The binder covers a surface made mostly of loops on an OmpA family protein from a Paracoccaceae bacterium. At its center, a loop rich in proline and other nonpolar residues offers a ridge to pack against, with acidic side chains nearby. The binder is an 84-residue miniprotein that lays two helices along this ridge. All structures and outcomes here come from a prediction model, and real binding may differ.

The target sequence is: MRTETFSDGSTRTFVTRADGVQIVTIRDAFGQVQRRTRIDADGRAVVLIDDTRRFEPIDVTTLPRPTASDLAYRDATNLADLRKVLKAAEARDLGRSFSLNQVREYQEVRDLAPEINLDNITFQTNSAAIQPSEAEQLREIGLLMVDYIAENPREVFLIEGYTDAIGDESYNLLLSDRRAETVALALSEYFGVRGENMVVQGYGERFPLVPTLEAERLNRRVAVRRITGLIQPR

The starting binder sequence is: SEEEKKKKEKREKKIKRLISMLRVKLYYPLEEEYLDIIIKHLKKYIGKMGKKNPELKEELERLLKRLEEKREELKEEEKKRKRR

This is the structural model for those sequences.
């Protein structure tokens, strides 16, 4: 791994694999991915993420509202239902694409791609570790992600971490980031999902499934979204 | 103490955020199951507030009423769908 740092605090990171594939990632001064490119051994480049393009601002009043069926997809666990959720992420032609930053910051944009709730992963208090038995519960979604990436190397999946409202908000943000990272690492280590095709984002206690200041297990979760259809140019 | 004052200000900030999130949920379609859970939690929290933060409590009580009305609307809509 080689990292170049620029005067504005942004970075460019190079990772070269044994097969000659190179992953180039540009991050802003806050560490957020701005561009990610895979370069094969023949020098052919595939741009996975490019927030340096121009994007129309978000006007939430113009975005479609989620339907009841979109909300029901959160409980998908078997292979057939998971395929339906991932396919539904292709369903709308909005006449635009979104930046990764817009997807990260606007729930109304994220909700255009149905979420898969990884409710079976239980984190110990103040911990981001998972047990091997819990990693096995990622098998179905992990295998599907591998299949999608094999068919289209530009696929991008968002791994989202959340907490309930108990405790310090800043700590909860950090904990949620670590939890999402642990799930992404498990997907990579156990099932071979390539890291460059995943983006991790912790939200702490923001955007709870159930708006409450009480402890709520439904809000202590990690979710996955296939965001390829939101961020890729048409 | 100054520490207790800052803790109360943090709590008030969280209550104001809760109010904002509940207003957004009234905009979004809600599954009846999640709406029931939201209402249950909100009733419990309002009860815990006692006489603290009376303006914020009053706003939460207004939102509770609107959420309960929304739940009744969803039940009526579901009845109409099932009568086919």
């Amino acid at each position: 791994m080689r990292t170049e740092t620029f005067s504005d605090g942004s970075t460019r990171t190079f990772v070269t694999r044994a097969d000659g594939v190179q992953i180039v990632t540009i991050r802003d001064a806050f560490g957020q991915v701005q561009r990610r490119t895979r370069i094969d051994a023949d020098g052919r480049a595939v741009v996975l993420i490019d927030d340096t393009r121009r994007f129309e601002p978000i006007d939430v009043t113009t975005l479609p509202r989620p339907t009841a069926s979109d909300l029901a997809y959160r409980d998908a666990t078997n292979l057939a239902d998971l395929r339906k959720v991932l396919k539904a992420a292709e369903a709308r032609d909005l006449g635009r694409s979104f930046s990764l930053n817009q997807v990260r910051e606007y729930q109304e944009v994220r909700d255009l791609a149905p979420e898969i709730n990884l409710d079976n992963i239980t984190f110990q208090t103040n911990s981001a570790a998972i047990q091997p038995s819990e990693a096995e519960q990622l098998r179905e979604i992990g295998l599907l992600m591998v299949d999608y990436i094999a068919e289209n190397p530009r696929e991008v999946f968002l791994i989202e971490g959340y907490t309930d409202a108990i405790g310090d908000e800043s700590y909860n943000l950090l904990l949620s980031d670590r939890r999402a990272e642990t799930v992404a690492l498990a997907l990579s280590e156990y099932f071979g999902v390539r890291g460059e095709n995943m983006v991790v984002q912790g939200y702490g206690e923001r955007f709870p499934l159930v708006p409450t200041l009480e402890a709520e297990r439904l809000n202590r979760r990690v979710a996955v979204r296939r965001i390829t259809g939101l961020i890729q140019p048409r | 103490s100054e520490e207790e004052k800052k803790k109360k200000e943090k709590r008030e900030k969280k209550i104001k955020r809760l109010i904002s999130m509940l207003r957004v949920k009234l905009y979004y379609p809600l599954e009846e199951e999640y709406l029931d859970i939201i209402i249950k939690h909100l009733k419990k929290y309002i009860g815990k507030m006692g006489k603290k933060n009376p303006e914020l409590k009053e706003e939460l009580e207004r939102l509770l009423k609107r959420l309960e009305e929304k739940r009744e609307e969803l039940k009526e809509e579901e009845k109409k769908r099932k009568r086919r």

At the start, the binder's Leu18, Met21, Leu22 and Lys25 in the first helix, and Ile38 in the second, gather around the target's Pro211. The binder's Lys14 and Arg17 form salt bridges with target glutamates, and the loop between its helices lies near the target's Pro66. Each design makes replacements in the working design, the best binder so far, and is compared with it.

The first design changes glutamate 31 to methionine and histidine 41 to asparagine, and predicted binding is much weaker. Position 31, in the binder's loop, goes from grazing the target around Leu71 to packing against its Pro211. In the second helix, His41 rests against the target's Thr212 and Glu214 and hydrogen bonds to Glu216, whereas the smaller asparagine only hydrogen bonds to Thr212. The binder's Leu18 and Lys25 also lose packing on the ridge. Either replacement could be responsible, and neither is kept.

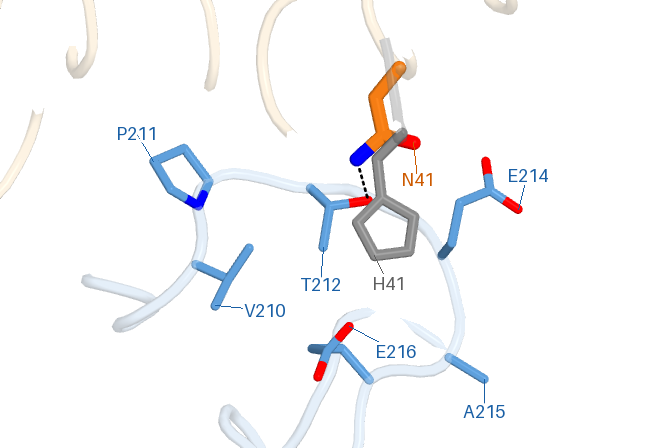
Histidine 41 to asparagine near the target's Thr212, Glu214 and Glu216, with the old side chain gray, the new one orange and target residues blue. The close-ups each come from a single predicted structure, whose polar contacts are dashed; the description keeps to bonds found in a majority of the models.

Changing tyrosine 45 to tryptophan makes the modelled interface deteriorate. This second-helix tyrosine lies against the target's Leu213, and tryptophan keeps that contact while also reaching Glu214. The contacts do not explain the loss, though the larger ring may fit less comfortably. Tyrosine stays.

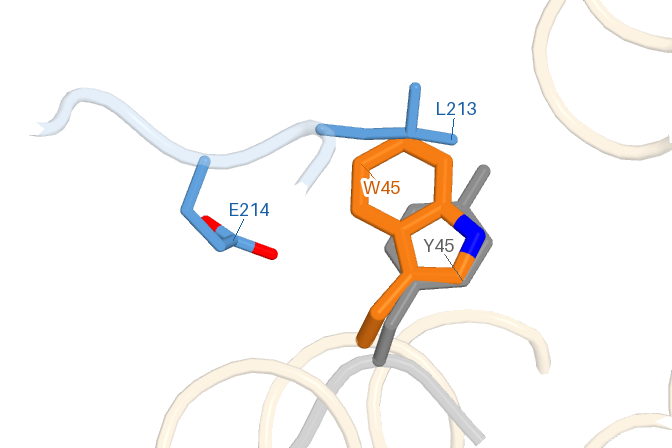
Tyrosine 45 to tryptophan beside the target's Leu213 and Glu214.

Changing tyrosine 45 to histidine leaves predicted binding about the same. Histidine still packs against the target's Leu213 and adds a hydrogen bond to Glu214. The site seems to accept a single ring, even a polar one, more readily than tryptophan's fused pair. With no clear gain, the working design is unchanged.

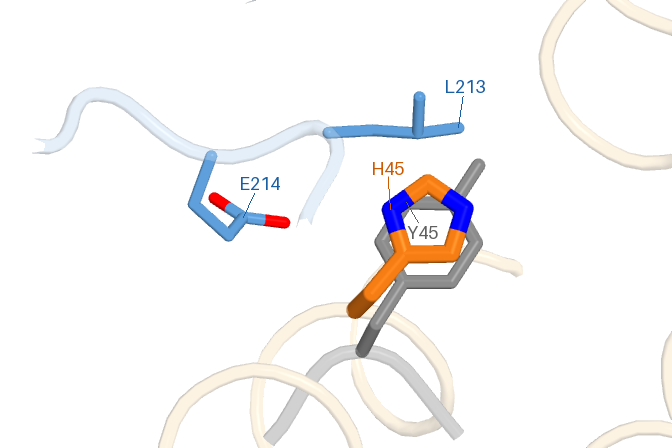
Tyrosine 45 to histidine, with the target's Leu213 and Glu214.

With lysine 14 to isoleucine and lysine 25 to valine, the binder is far less likely to bind, by the model. In the first helix, Lys14 hydrogen bonds to the backbone of the target's Ala165 and Gly167, pairs with Glu205 and leans on Leu213, while Lys25 lies against Pro211. The model cannot place the new binder reliably, so there are no new contacts to read. Short, branched hydrocarbons lack lysine's reach and charge, which plausibly matters at one or both sites. The pair is dropped.

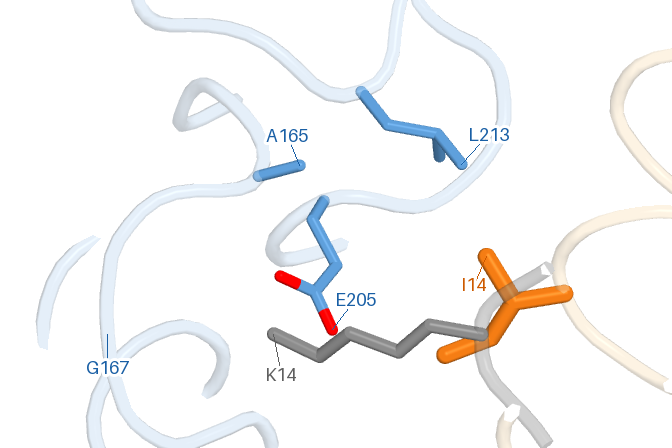
Lysine 14 to isoleucine, with the target's Ala165, Gly167, Glu205 and Leu213.

Isoleucine 15 to phenylalanine together with arginine 17 to glutamate gives a large predicted loss. The binder's Ile15 only brushes the target's Leu213, but its neighbor Arg17 forms salt bridges with Glu169 and Glu205. Again the model finds no trustworthy placement. A glutamate facing those acids should be repelled, although the bulky phenylalanine may contribute too. Both are discarded.

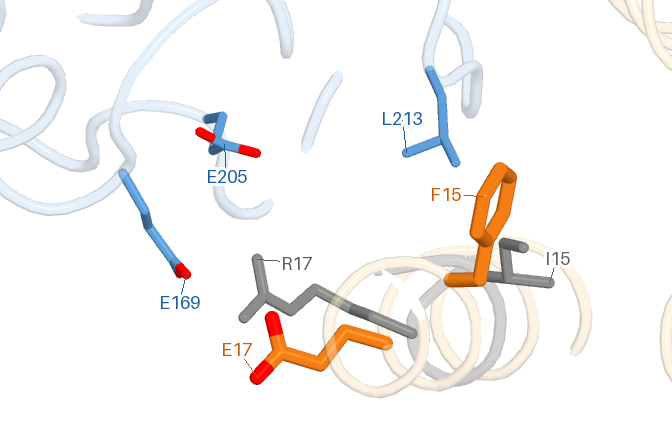
Arginine 17 to glutamate and isoleucine 15 to phenylalanine, overlaid on the earlier pose near the target's Glu169, Glu205 and Leu213.

The next design combines arginine 17 to threonine with glutamate 31 to serine, and the predicted effect is strongly negative. The binder's position on the target becomes uncertain. Threonine is too short and neutral to reproduce arginine's salt bridges, while serine replaces a loop residue that hardly meets the target. Losing the arginine is the likelier cause, but the replacements are not tested separately, and neither carries forward.

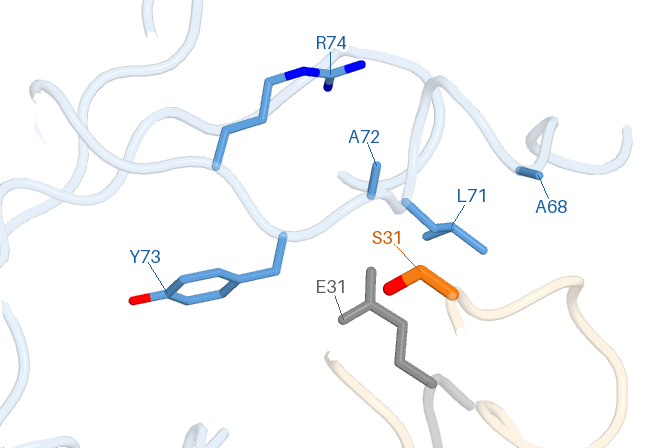
Glutamate 31 to serine near the target's Ala68, Leu71, Ala72 and Arg74.

Isoleucine 15 to tryptophan, made alone, leaves predicted binding much weaker. Old and new side chains both just skim the target's Leu213, so the contacts offer no explanation. A large ring may disturb how the binder's helices sit, which would also be a reason to suspect the earlier phenylalanine here. Isoleucine is retained.

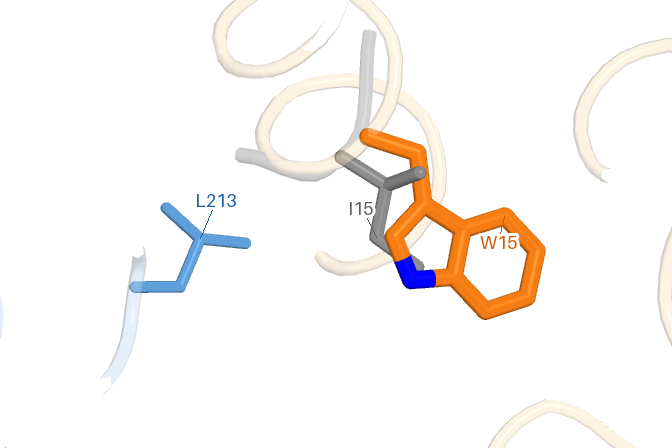
Isoleucine 15 to tryptophan near the target's Leu213.

When leucine 18 to methionine is paired with leucine 22 to isoleucine, the modelled interface deteriorates. Both first-helix positions keep their partners on the target: Pro211, Thr212 and Leu213 for position 18, and Pro211 for position 22. Since the chemistry stays nonpolar, the cost may lie in shape, as methionine is more flexible and isoleucine branches closer to the backbone. Which matters more is unresolved, and both leucines remain.

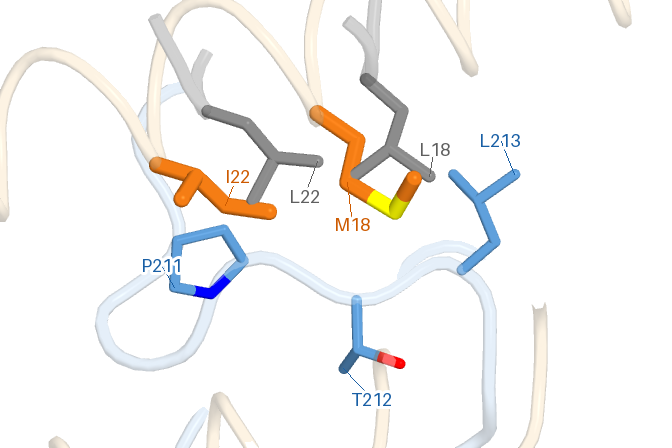
Leucine 18 to methionine and leucine 22 to isoleucine along the target's Pro211, Thr212 and Leu213.

Changing valine 24 to tyrosine makes predicted binding stronger. Valine, late in the first helix, has no consistent contact with the target. Tyrosine reaches a helical patch, packing against the target's Gln107, Glu108 and Asp111 and hydrogen bonding to Asp111 and the backbone of Gln107. A long ring with a polar tip suits such a surface, since it can cover it while still offering hydrogen bonds. The binder's Met21 also picks up the target's Phe207. This becomes the working design.

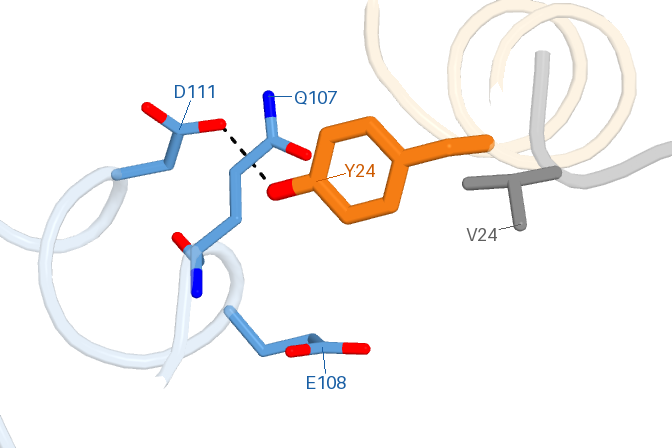
Valine 24 to tyrosine beside the target's Gln107, Glu108 and Asp111.

Lysine 13 to arginine has a neutral predicted effect. In the working design, this first-helix lysine forms a salt bridge with the target's Glu169, and arginine does the same. Either positive side chain appears adequate, and lysine stays.

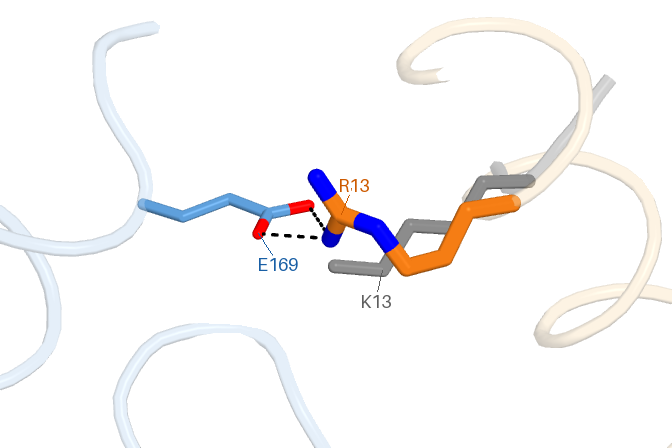
Lysine 13 to arginine facing the target's Glu169.

After tyrosine 27 to aspartate, the binder is about as likely to bind, by the model. Tyrosine, at the end of the first helix, rests on the target's Pro66, whereas aspartate makes only glancing contact with Arg65. The salt bridge from the binder's Arg17 to the target's Glu205 also disappears. Neither lost contact seems essential, but the replacement brings no advantage and is set aside.

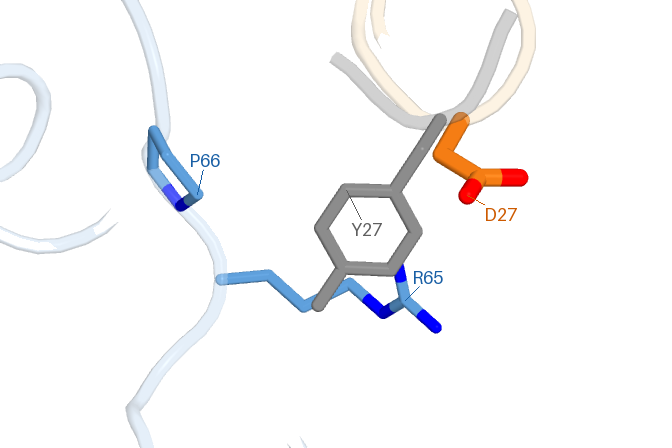
Tyrosine 27 to aspartate near the target's Arg65 and Pro66.

The modelled interface holds steady with lysine 48 to arginine. From the second helix, either side chain forms a salt bridge with the target's Glu214. The binder's His41 loses a hydrogen bond to the target's Thr212 at no evident cost. The working design keeps its lysine.

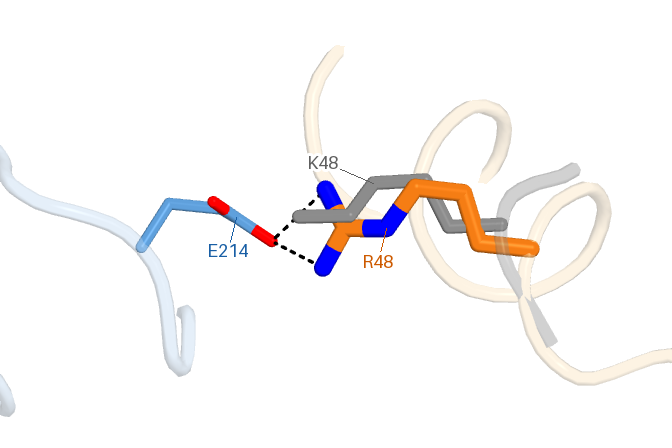
Lysine 48 to arginine facing the target's Glu214.

Tyrosine 34 to alanine produces a predicted loss. Early in the second helix, tyrosine spans the target's Arg74, Leu209 and Leu218, while alanine touches only Tyr73. Elsewhere, the binder's Glu31 ends up close to the target's like-charged Asp70, and its Lys13 loses the salt bridge to Glu169. The ring probably fills space and steadies the binder in a way a methyl group cannot, so it stays.

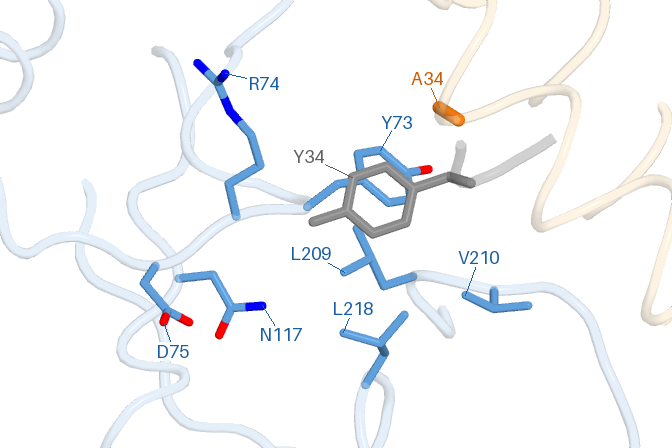
Tyrosine 34 to alanine among the target's Tyr73, Arg74, Leu209 and Leu218.

With lysine 25 to leucine, predicted binding is far weaker. In the working design, lysine packs against the target's Pro211 and hydrogen bonds to the backbone of Leu209. Leucine keeps only the packing. The binder's Arg17 also loses the target's Glu205 and comes near its positively charged Arg206. Lysine seems to suit this spot by combining a nonpolar stem with a hydrogen-bonding tip, which suggests that valine here contributed to the earlier loss as well. Leucine is not adopted.

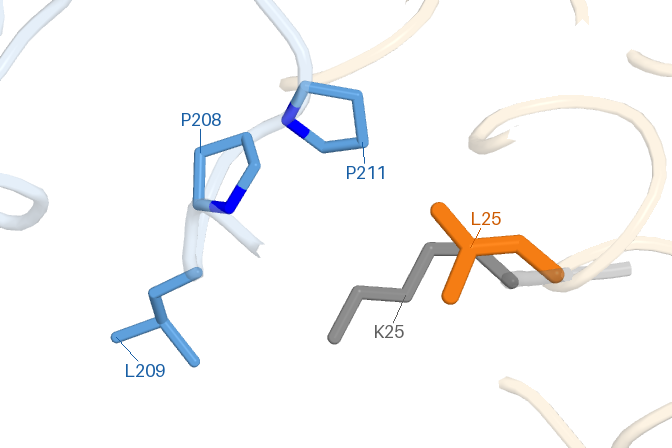
Lysine 25 to leucine beside the target's Pro208, Leu209 and Pro211.

Tyrosine 28 to valine and glutamate 31 to aspartate, both in the binder's loop, together improve the modelled interface. Tyr28 touches the target's Pro66 and Asp111, whereas valine sits against Pro66 and Leu71, both nonpolar. Position 31 moves from the target's Leu71 to Ala72. The whole binder shifts, bringing its Leu30 onto the target's Leu71 and letting its Tyr34 hydrogen bond to the backbone of Leu209, while its Met21 loses some packing and its Arg17 parts from Glu205. Shorter side chains may let the loop settle closer, but neither replacement can be credited alone. Both enter the working design.

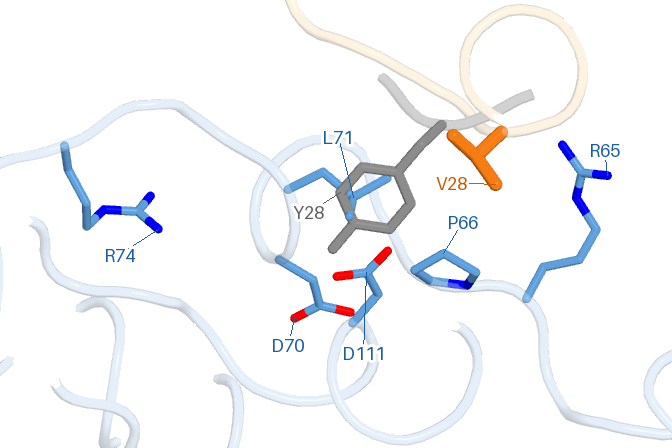
Tyrosine 28 to valine, with the target's Pro66, Leu71 and Asp111.

Tyrosine 24 to arginine with leucine 30 to isoleucine gives no clear predicted gain or loss. Arginine keeps contact with the target's Glu108 and turns the hydrogen bond to Asp111 into a salt bridge, but gives up Gln107. In the loop, isoleucine leaves the target's Leu71 and only skims Ala68. The replacements could each be neutral or could offset one another, and neither is kept.

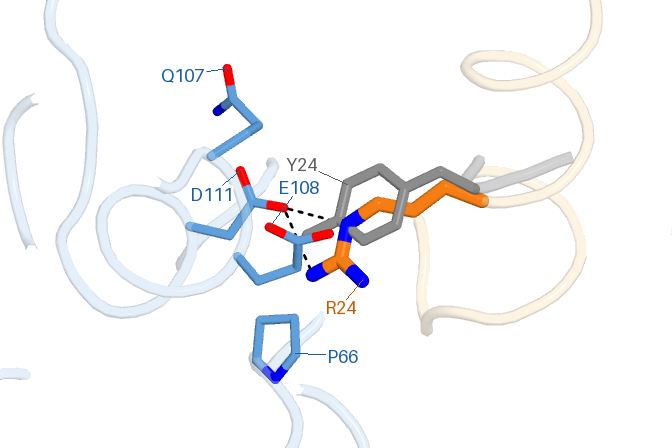
Tyrosine 24 to arginine near the target's Gln107, Glu108 and Asp111.

The best design overall carries valine 24 to tyrosine, tyrosine 28 to valine and glutamate 31 to aspartate. Its predicted binding is much stronger than that of the starting binder, and its interface is modelled with confidence.

Its sequence is: SEEEKKKKEKREKKIKRLISMLRYKLYVPLDEEYLDIIIKHLKKYIGKMGKKNPELKEELERLLKRLEEKREELKEEEKKRKRR

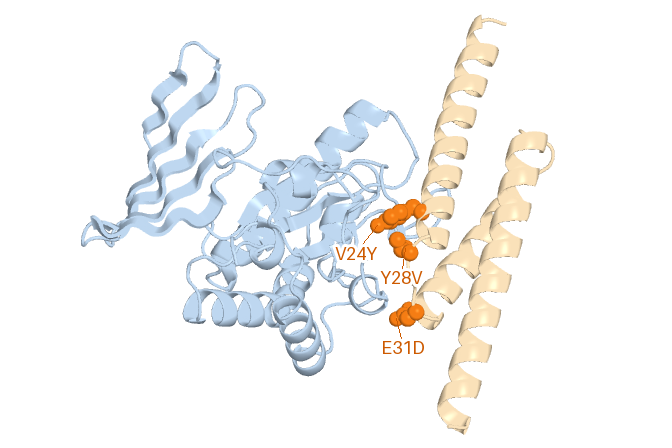
The whole final complex, with the target pale blue, the binder pale orange and side chains that differ from the start as orange spheres.

For this target, the predictions favor nonpolar packing around its Pro211 ridge, supplied by the binder's Leu18, Met21, Leu22 and Ile38, with tyrosine at binder position 34 against the target's Leu209. They favor keeping the binder's Lys14 and Arg17 opposite the acidic patch of Glu205 and Glu169, although the evidence comes from paired replacements. Binder position 24 benefits from a long side chain with a polar tip that reaches the target's Asp111, and the shorter pair Val28 and Asp31 suits the stretch from the target's Pro66 to Ala72. Binder positions 13 and 48 accept lysine or arginine, position 27 accepts aspartate, and position 45 accepts tyrosine or histidine. The predictions argue against tryptophan at 15 or 45, alanine at 34, a purely nonpolar side chain at 25, and removing the positive charges that face the acidic patch.